The starting design is a 114-residue nanobody set against a mostly helical surface of a CARD domain-containing protein. Every structure here is computed, and each verdict rests on a prediction of the interface rather than a measured affinity.

Target: MRESFEKQKRLLHDRYGAFSMEDRRRILCYLRKKNILTYRQMERLKHELLRLESKRVQCELDGNEVQAEAVESKILKKKEQFLKVLAQNKK

Starting nanobody: QVQLVESGGGLVQAGGSLRLSCAASGSIFNAPYIGWYRQAPGKQRELVAAINSDGNANYADSVKGRFTLSRDNAKNTVYLQMNSLKPEDTAVYYCNVVSGRSYWGQGTQVTVSS

Structure prediction before any mutation:
């Protein structure tokens, strides 16, 4: 199961990276104008991802691998949510 | 491979200011996480501030209102402006970039005298 999780994690990261920074900015700008609630959700996800990445780094520094993996699982779920909105609004 | 070089540390009196810089050898334009950490003598390295690619920043409670983190993507550099410094801010300050994996700089010493 850990190998399958790591593979799914890599695939999700690749899909996320397929949206260039310019593409992400364009989609978010569109949402700000046409769907403010979804725009606010996306901004919240970005903020939460920043907090979670910081927490993962801290867990790694503390040597707490179990907690670091738990935090990474939350990161992946939030990236998946973010990616879903980006994919739905590509154009 | 990303290499990070911190600069701007030094000795400063309490109440003073310093500006730390973290220059990267590879592009950090798309890095989702860039942070500053510090390690005081006898303590573990701890988060000071982090910033994402959109410029949103998060700060440790102990530095909120005194420190400001910013990034200049064109110069591939992240800055930490430290104001109203206190002796308890004395530490080695490290830059951290997460882009697939964690990258760390060598650290820069900040010493705040009372």

Both chains are numbered sequentially, without an antibody numbering scheme. The binder's Tyr33, in CDR1, lies across target Leu50, Glu53, Ser54 and Val57. Framework residues Tyr37 and Trp104 cover target Val57 and Leu61, while Arg45 makes a backbone hydrogen bond to target Gln58. In CDR2, Asp54 forms a salt bridge with target Lys46. Each mutant is compared with the parent, meaning the best design so far.

## Mutant 1: A50P+N58R

In the binder's CDR2, Ala50 grazes target Leu50 and Ser54, and Asn58 rests on Leu50. With A50P+N58R, the binder appears in the prediction to bind about as tightly, and the parent stays. Both new side chains lean on Leu50, but binder Phe29 loses target Met21, so gain and loss may cancel.

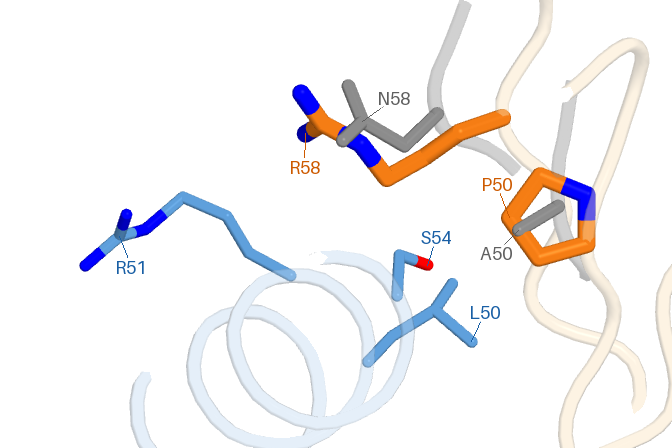
A50P+N58R near target Leu50, Arg51 and Ser54, with old side chains in gray, new ones in orange and target residues in blue. In every panel, a dashed line is a polar contact in that particular model; only those that persist from model to model count as bonds in the text.

## Mutant 2: N30E+N56R+N58Y

Binder Asn30, in CDR1, brushes target Met21 and Arg24. In CDR2, Asn56 skims target Leu50 and Asn58 sits against it. Given N30E+N56R+N58Y, the model would expect diminished binding, so the swaps are dropped. The complex cannot be placed reliably, leaving no contacts from which to assign blame.

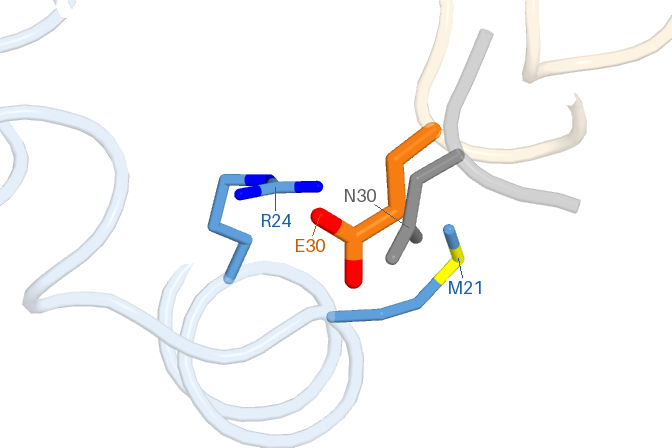
N30E beside target Met21 and Arg24.

## Mutant 3: Y33Q+N58L+S99Y

Binder Tyr33 spans the target helix from Leu50 to Val57 and hydrogen bonds to Ser54. Asn58 touches target Leu50, while Ser99 in CDR3 has no stable partner. After Y33Q+N58L+S99Y, the binder is predicted to bind tighter, and this mutant becomes the parent.

Gln33 gives up Val57 but hydrogen bonds to both the side chain and backbone of Ser54. Leu58 meets Leu50 and Arg51, while Tyr99 remains unengaged. Binder Pro32 gains target Glu53, and the salt bridge to Lys46 lapses. An amide facing serine and a leucine facing leucine are plausible matches, though neither is tested alone.

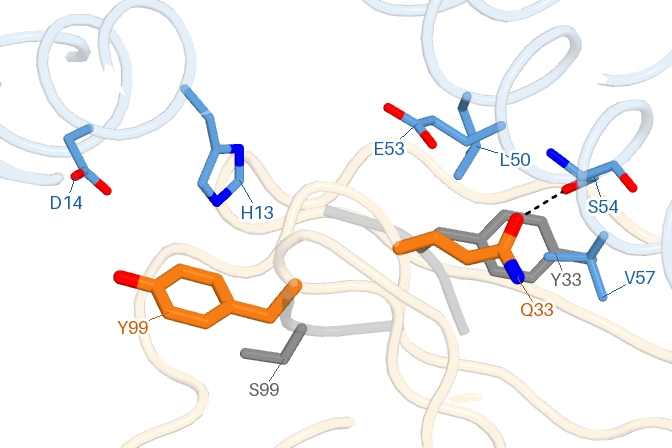
Y33Q and S99Y with target His13, Leu50, Glu53, Ser54 and Val57.

## Mutant 4: Q33H+N52Y+N96Y

Binder Gln33 hydrogen bonds to target Ser54. Asn52 in CDR2 just reaches target Lys46 and Leu50, and Asn96 in CDR3 just reaches Val57. Q33H+N52Y+N96Y yields a binder predicted to grip far less firmly than the parent, which is kept. No dependable pose emerges. The new rings might crowd the helix, but that is a guess.

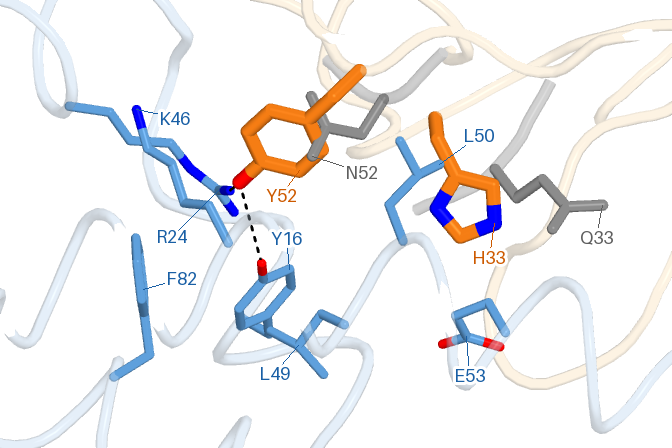
Q33H and N52Y near target Lys46, Leu49, Leu50 and Glu53.

## Mutant 5: F29Y+N52D+A57T

Binder Phe29, in CDR1, rests on target Met21. In CDR2, Asn52 lies at the fringe of target Lys46 and Leu50, and Ala57 at the fringe of Leu50. F29Y+N52D+A57T behaves in the model as an improved binder and becomes the parent.

Tyr29 keeps Met21, while Asp52 and Thr57 remain peripheral. Binder Asp54 regains its salt bridge with Lys46, although Gln33 loses its bond to the Ser54 backbone. Extra negative charge near the lysine may help, but the swaps cannot be separated.

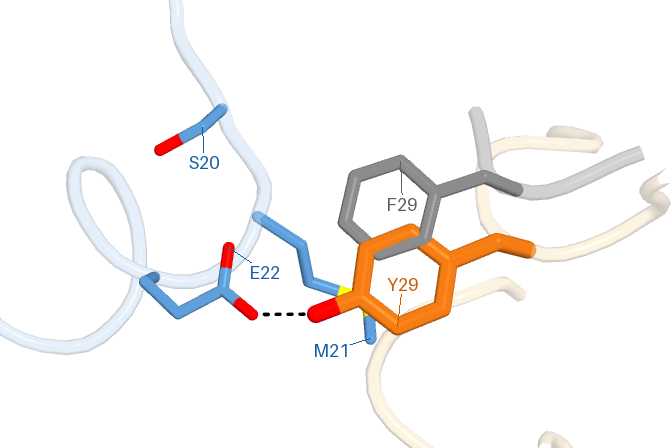
F29Y beside target Ser20, Met21 and Glu22.

## Mutant 6: P32F+L58V+S102R

Binder Pro32, in CDR1, sits against target Glu53, and Leu58 against Leu50 and Arg51. Ser102 in CDR3 grazes target Val57 and Glu60. With P32F+L58V+S102R, the modelled binder appears to bind much less tightly, and the mutant is discarded.

Phe32 meets target Tyr16 instead, the shorter Val58 loses Arg51, and binder Tyr37 loses a hydrogen bond to the target's Ser54 backbone. Arg102 forms a salt bridge with Glu60, but this apparently cannot offset the disturbance along the helix.

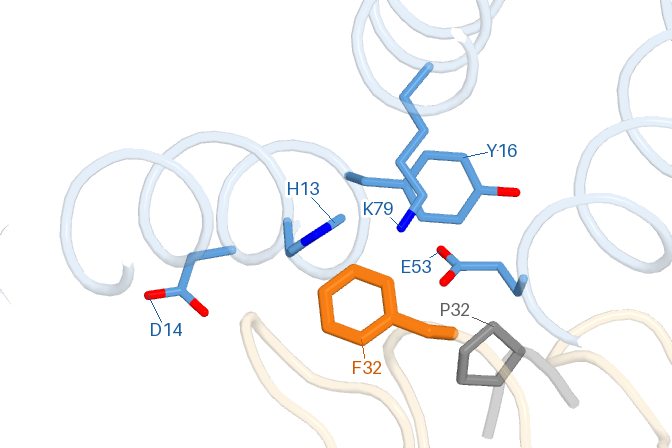
P32F among target His13, Tyr16, Glu53 and Lys79.

## Mutant 7: P32L+S53A+L58P

Binder Pro32 touches target Glu53, Leu58 touches Leu50 and Arg51, and Ser53 in CDR2 skims Met21, Arg24 and Arg25. Given P32L+S53A+L58P, the model would expect greatly diminished binding, so the parent stands. The pose is too uncertain to read. Proline restricts the backbone, so removing one and adding another could reshape both loops.

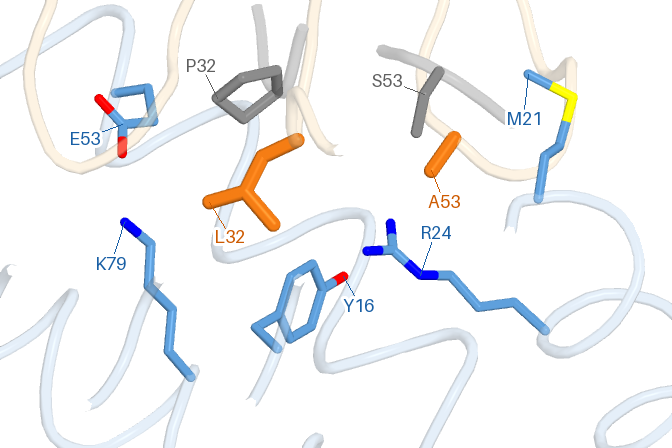
P32L and S53A near target Tyr16, Met21, Arg24 and Glu53.

## Mutant 8: Q33R+I51L

Binder Gln33 lies on target Leu50 and Glu53 and hydrogen bonds to Ser54. Ile51 in CDR2 hardly reaches Leu50. After Q33R+I51L, the binder is predicted to bind more loosely, and neither swap is kept.

Leu51 stays marginal. Arg33 keeps the packing but loses the Ser54 bond and makes no salt bridge with Glu53, which binder Pro32 also releases. The missing hydrogen bond is a plausible cause.

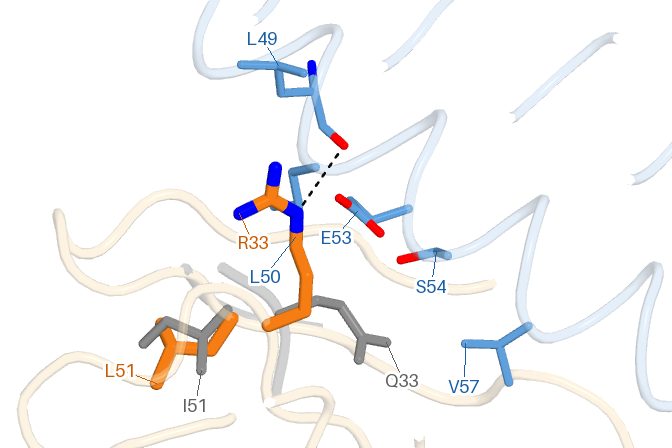
Q33R and I51L facing target Leu50, Glu53, Ser54 and Val57.

## Mutant 9: N30Y+P32N+N96Y

Binder Asn30 brushes target Met21 and Arg24, Pro32 rests on Glu53, and Asn96 grazes Val57. N30Y+P32N+N96Y yields a binder with a far weaker predicted grip, and the parent remains.

Tyr30 settles on Met21, but Asn32 finds no lasting partner and Tyr96 only skims target Ser54. Binder Gln33 gains a bond to the backbone of target Leu50, while Ala50 loses that leucine. Large, aliphatic and polar replacements for Pro32 have all accompanied steep losses, suggesting that its rigid ring matters.

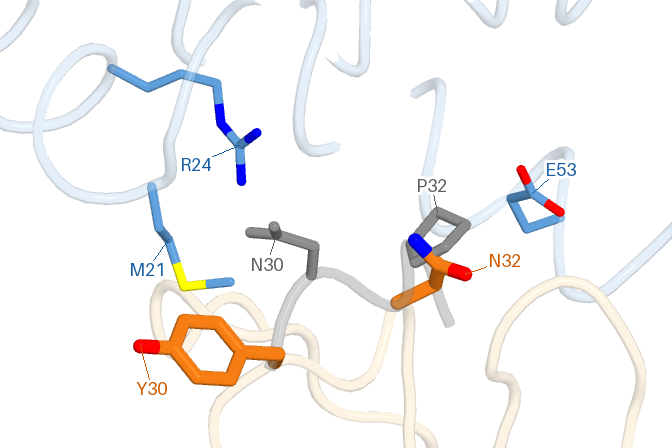
N30Y and P32N with target Met21, Arg24 and Glu53.

## Mutant 10: N30R+D54G

Binder Asn30 lightly touches target Met21 and Arg24, and Asp54 pairs with Lys46. N30R+D54G behaves in the model as roughly equivalent to the parent and is not adopted.

Gly54 forfeits the salt bridge, and Arg30 only grazes target Gly17. Binder Tyr29 shifts from Met21 to Ala18, and the Pro32 contact with Glu53 and Tyr37 bond to Ser54 disappear. CDR3 may compensate: Val98 meets target Glu53, and the Gly100 backbone hydrogen bonds to target Arg56.

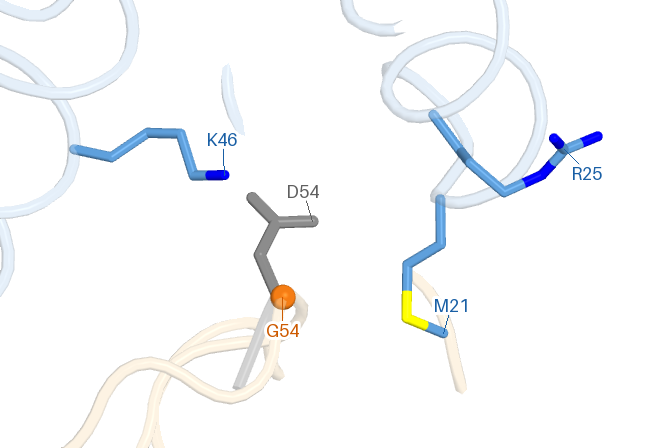
D54G near target Met21, Arg25 and Lys46.

## Mutant 11: Y29G+N56Q+S102N

Binder Tyr29 leans on target Met21. Asn56 skims target Glu43, Lys46 and Leu50, and Ser102 skims Val57 and Glu60. With Y29G+N56Q+S102N, the binder appears in the prediction to bind about as tightly, leaving the parent in place.

The longer Gln56 reaches Lys46 and hydrogen bonds to target His47, while Asn102 bonds to Glu60. These gains may balance the packing lost when Tyr29 shrinks to glycine.

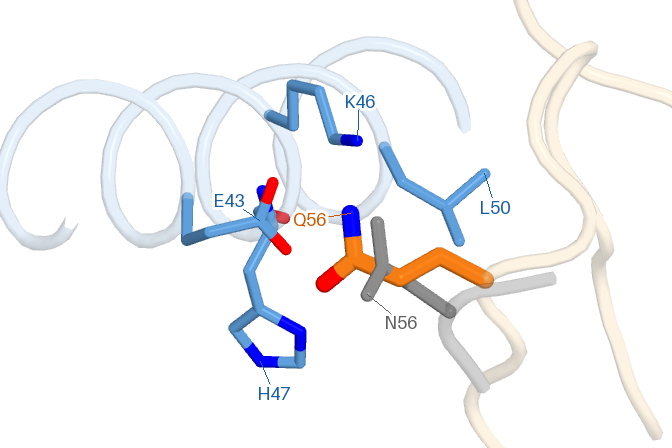
N56Q beside target Glu43, Lys46, His47 and Leu50.

## Mutant 12: Y29S+D54Q+T57A

Binder Tyr29 touches target Met21, Asp54 forms the Lys46 salt bridge, and Thr57 brushes His47 and Leu50. Given Y29S+D54Q+T57A, the model would expect diminished binding, and the swaps are set aside.

Ser29 has no consistent contact, and Ala57 only grazes Leu50. Gln54 lies against target Arg24 and Lys46, replacing the salt bridge with a hydrogen bond. Mutants 10 and 11 tolerate losses at positions 54 and 29 separately, so the trouble may be losing both with little in return.

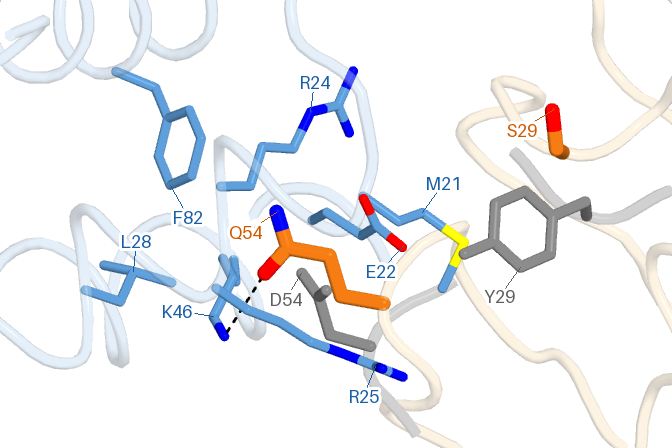
D54Q and Y29S near target Met21, Arg24 and Lys46.

## Mutant 13: S53P+L58Y

Binder Ser53 skirts target Met21, Arg24 and Arg25, while Leu58 covers Leu50 and Arg51. After S53P+L58Y, the binder is predicted to bind much as before, so the parent is retained.

Tyr58 covers the same pair, Pro53 stays peripheral, and binder Asp52 closes on Leu50. A ring can apparently stand in for leucine here, which suggests that Tyr58 alone does not explain mutant 2.

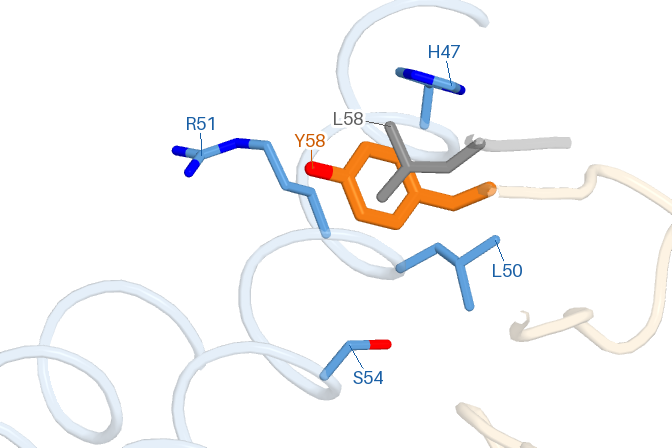
L58Y against target His47, Leu50, Arg51 and Ser54.

## Mutant 14: N56D+L58Q

Binder Asn56 sits at the edge of target Glu43, Lys46 and Leu50, and Leu58 rests on Leu50 and Arg51. N56D+L58Q yields a binder predicted to grip less firmly than the parent, and it goes no further.

Asp56 gains a salt bridge with Lys46 but lies close to the negative Glu43. Gln58 keeps both contacts and bonds to the backbone of target His47. Charge repulsion, or a polar group over Leu50, could outweigh the new bonds.

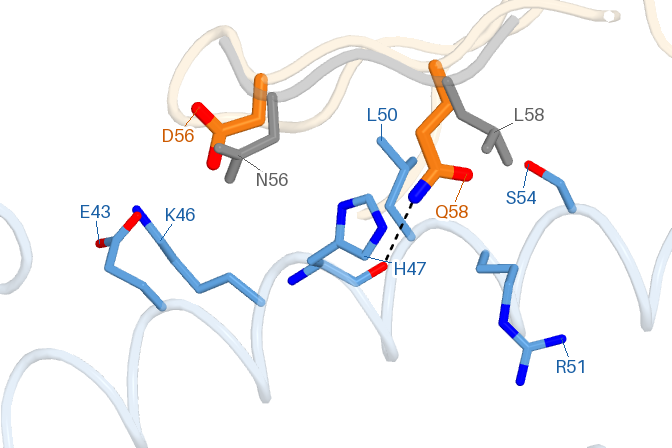
L58Q and N56D with target Glu43, Lys46, His47, Leu50 and Arg51.

## Mutant 15: Y29H+T57Y

Binder Tyr29 lies on target Met21, and Thr57 grazes His47 and Leu50. Y29H+T57Y behaves in the model as a compromised binder and is not carried forward.

His29 scarcely reaches Met21, and Tyr57 adds no firm contact. Binder Gln33 regains the Ser54 backbone, but Ala50 loses target Leu50 and framework Leu47 loses its backbone hydrogen bond to target Gln58. The binder may sit less snugly along the helix.

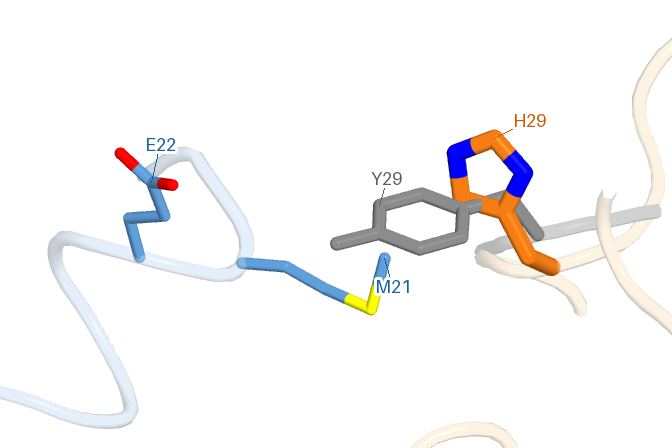
Y29H beside target Met21 and Glu22.

## Mutant 16: G100E+S102D

In CDR3, binder Gly100 has no regular partner, and Ser102 brushes target Val57 and Glu60. After G100E+S102D, the binder is predicted to bind tighter, and this mutant becomes the parent.

Glu100 lies against target His13, and Asp102 forms a salt bridge with Arg56 despite the like charge of nearby Glu60. CDR1 also rearranges: Tyr29 moves from Met21 to Gly17, Asn30 hydrogen bonds to the backbones of target Phe19 and Met21, and Pro32 and Gln33 leave Glu53. The gain may come from both loops.

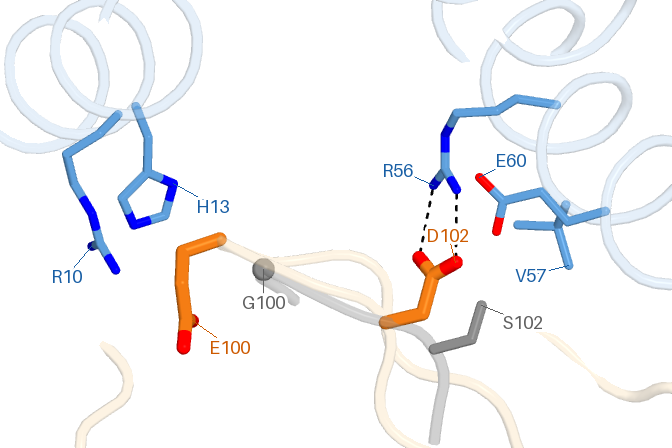
S102D and G100E near target Arg10, His13, Arg56 and Glu60.

## The resulting design

Mutant 16 is the best overall, carrying F29Y+Y33Q+N52D+A57T+N58L+S99Y+G100E+S102D. Its predicted binding is far better than that of the starting design, although confidence in the modelled interface is only moderate.

Final nanobody: QVQLVESGGGLVQAGGSLRLSCAASGSIYNAPQIGWYRQAPGKQRELVAAIDSDGNTLYADSVKGRFTLSRDNAKNTVYLQMNSLKPEDTAVYYCNVVYERDYWGQGTQVTVSS

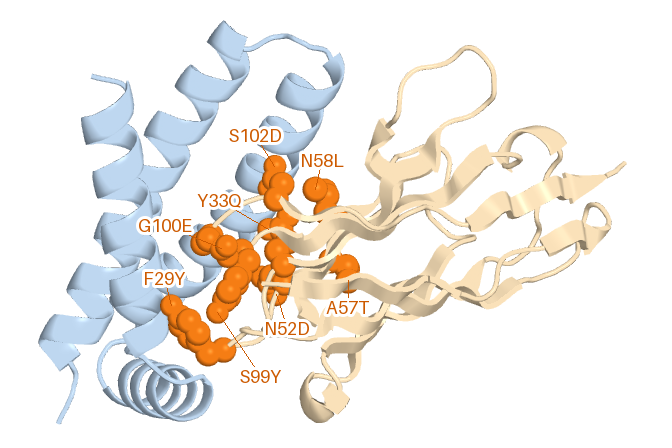
The whole final complex, with the target pale blue, the binder pale orange and side chains that differ from the start as orange spheres.

## What the target wants

The predictions favor a binder that covers the target helix from Lys46 to Leu61. Binder Tyr37 and Trp104 supply aromatic cover for Val57 and Leu61, and Arg45 and Leu47 make backbone hydrogen bonds to Gln58; none of these is varied. Target Ser54 suits a hydrogen-bonding glutamine at binder position 33, and target Leu50 suits leucine or tyrosine at 58.

Around this core, the predictions favor acidic residues: binder Asp54 opposite Lys46, Glu100 beside His13, and Asp102 opposite Arg56. Binder Tyr99 also meets His13, while Asn30 and Asn56 offer neutral amides to the target's Phe19–Met21 backbone and His47, respectively.

The predictions discourage replacing binder Pro32, perhaps because it shapes CDR1. They also disfavor histidine or arginine at 33, valine or proline at 58, tyrosine at 96, and an acid at 56 beside target Glu43. Every mutant combines swaps, so these preferences are inferences, and a new salt bridge or hydrogen bond is no guarantee of better predicted binding.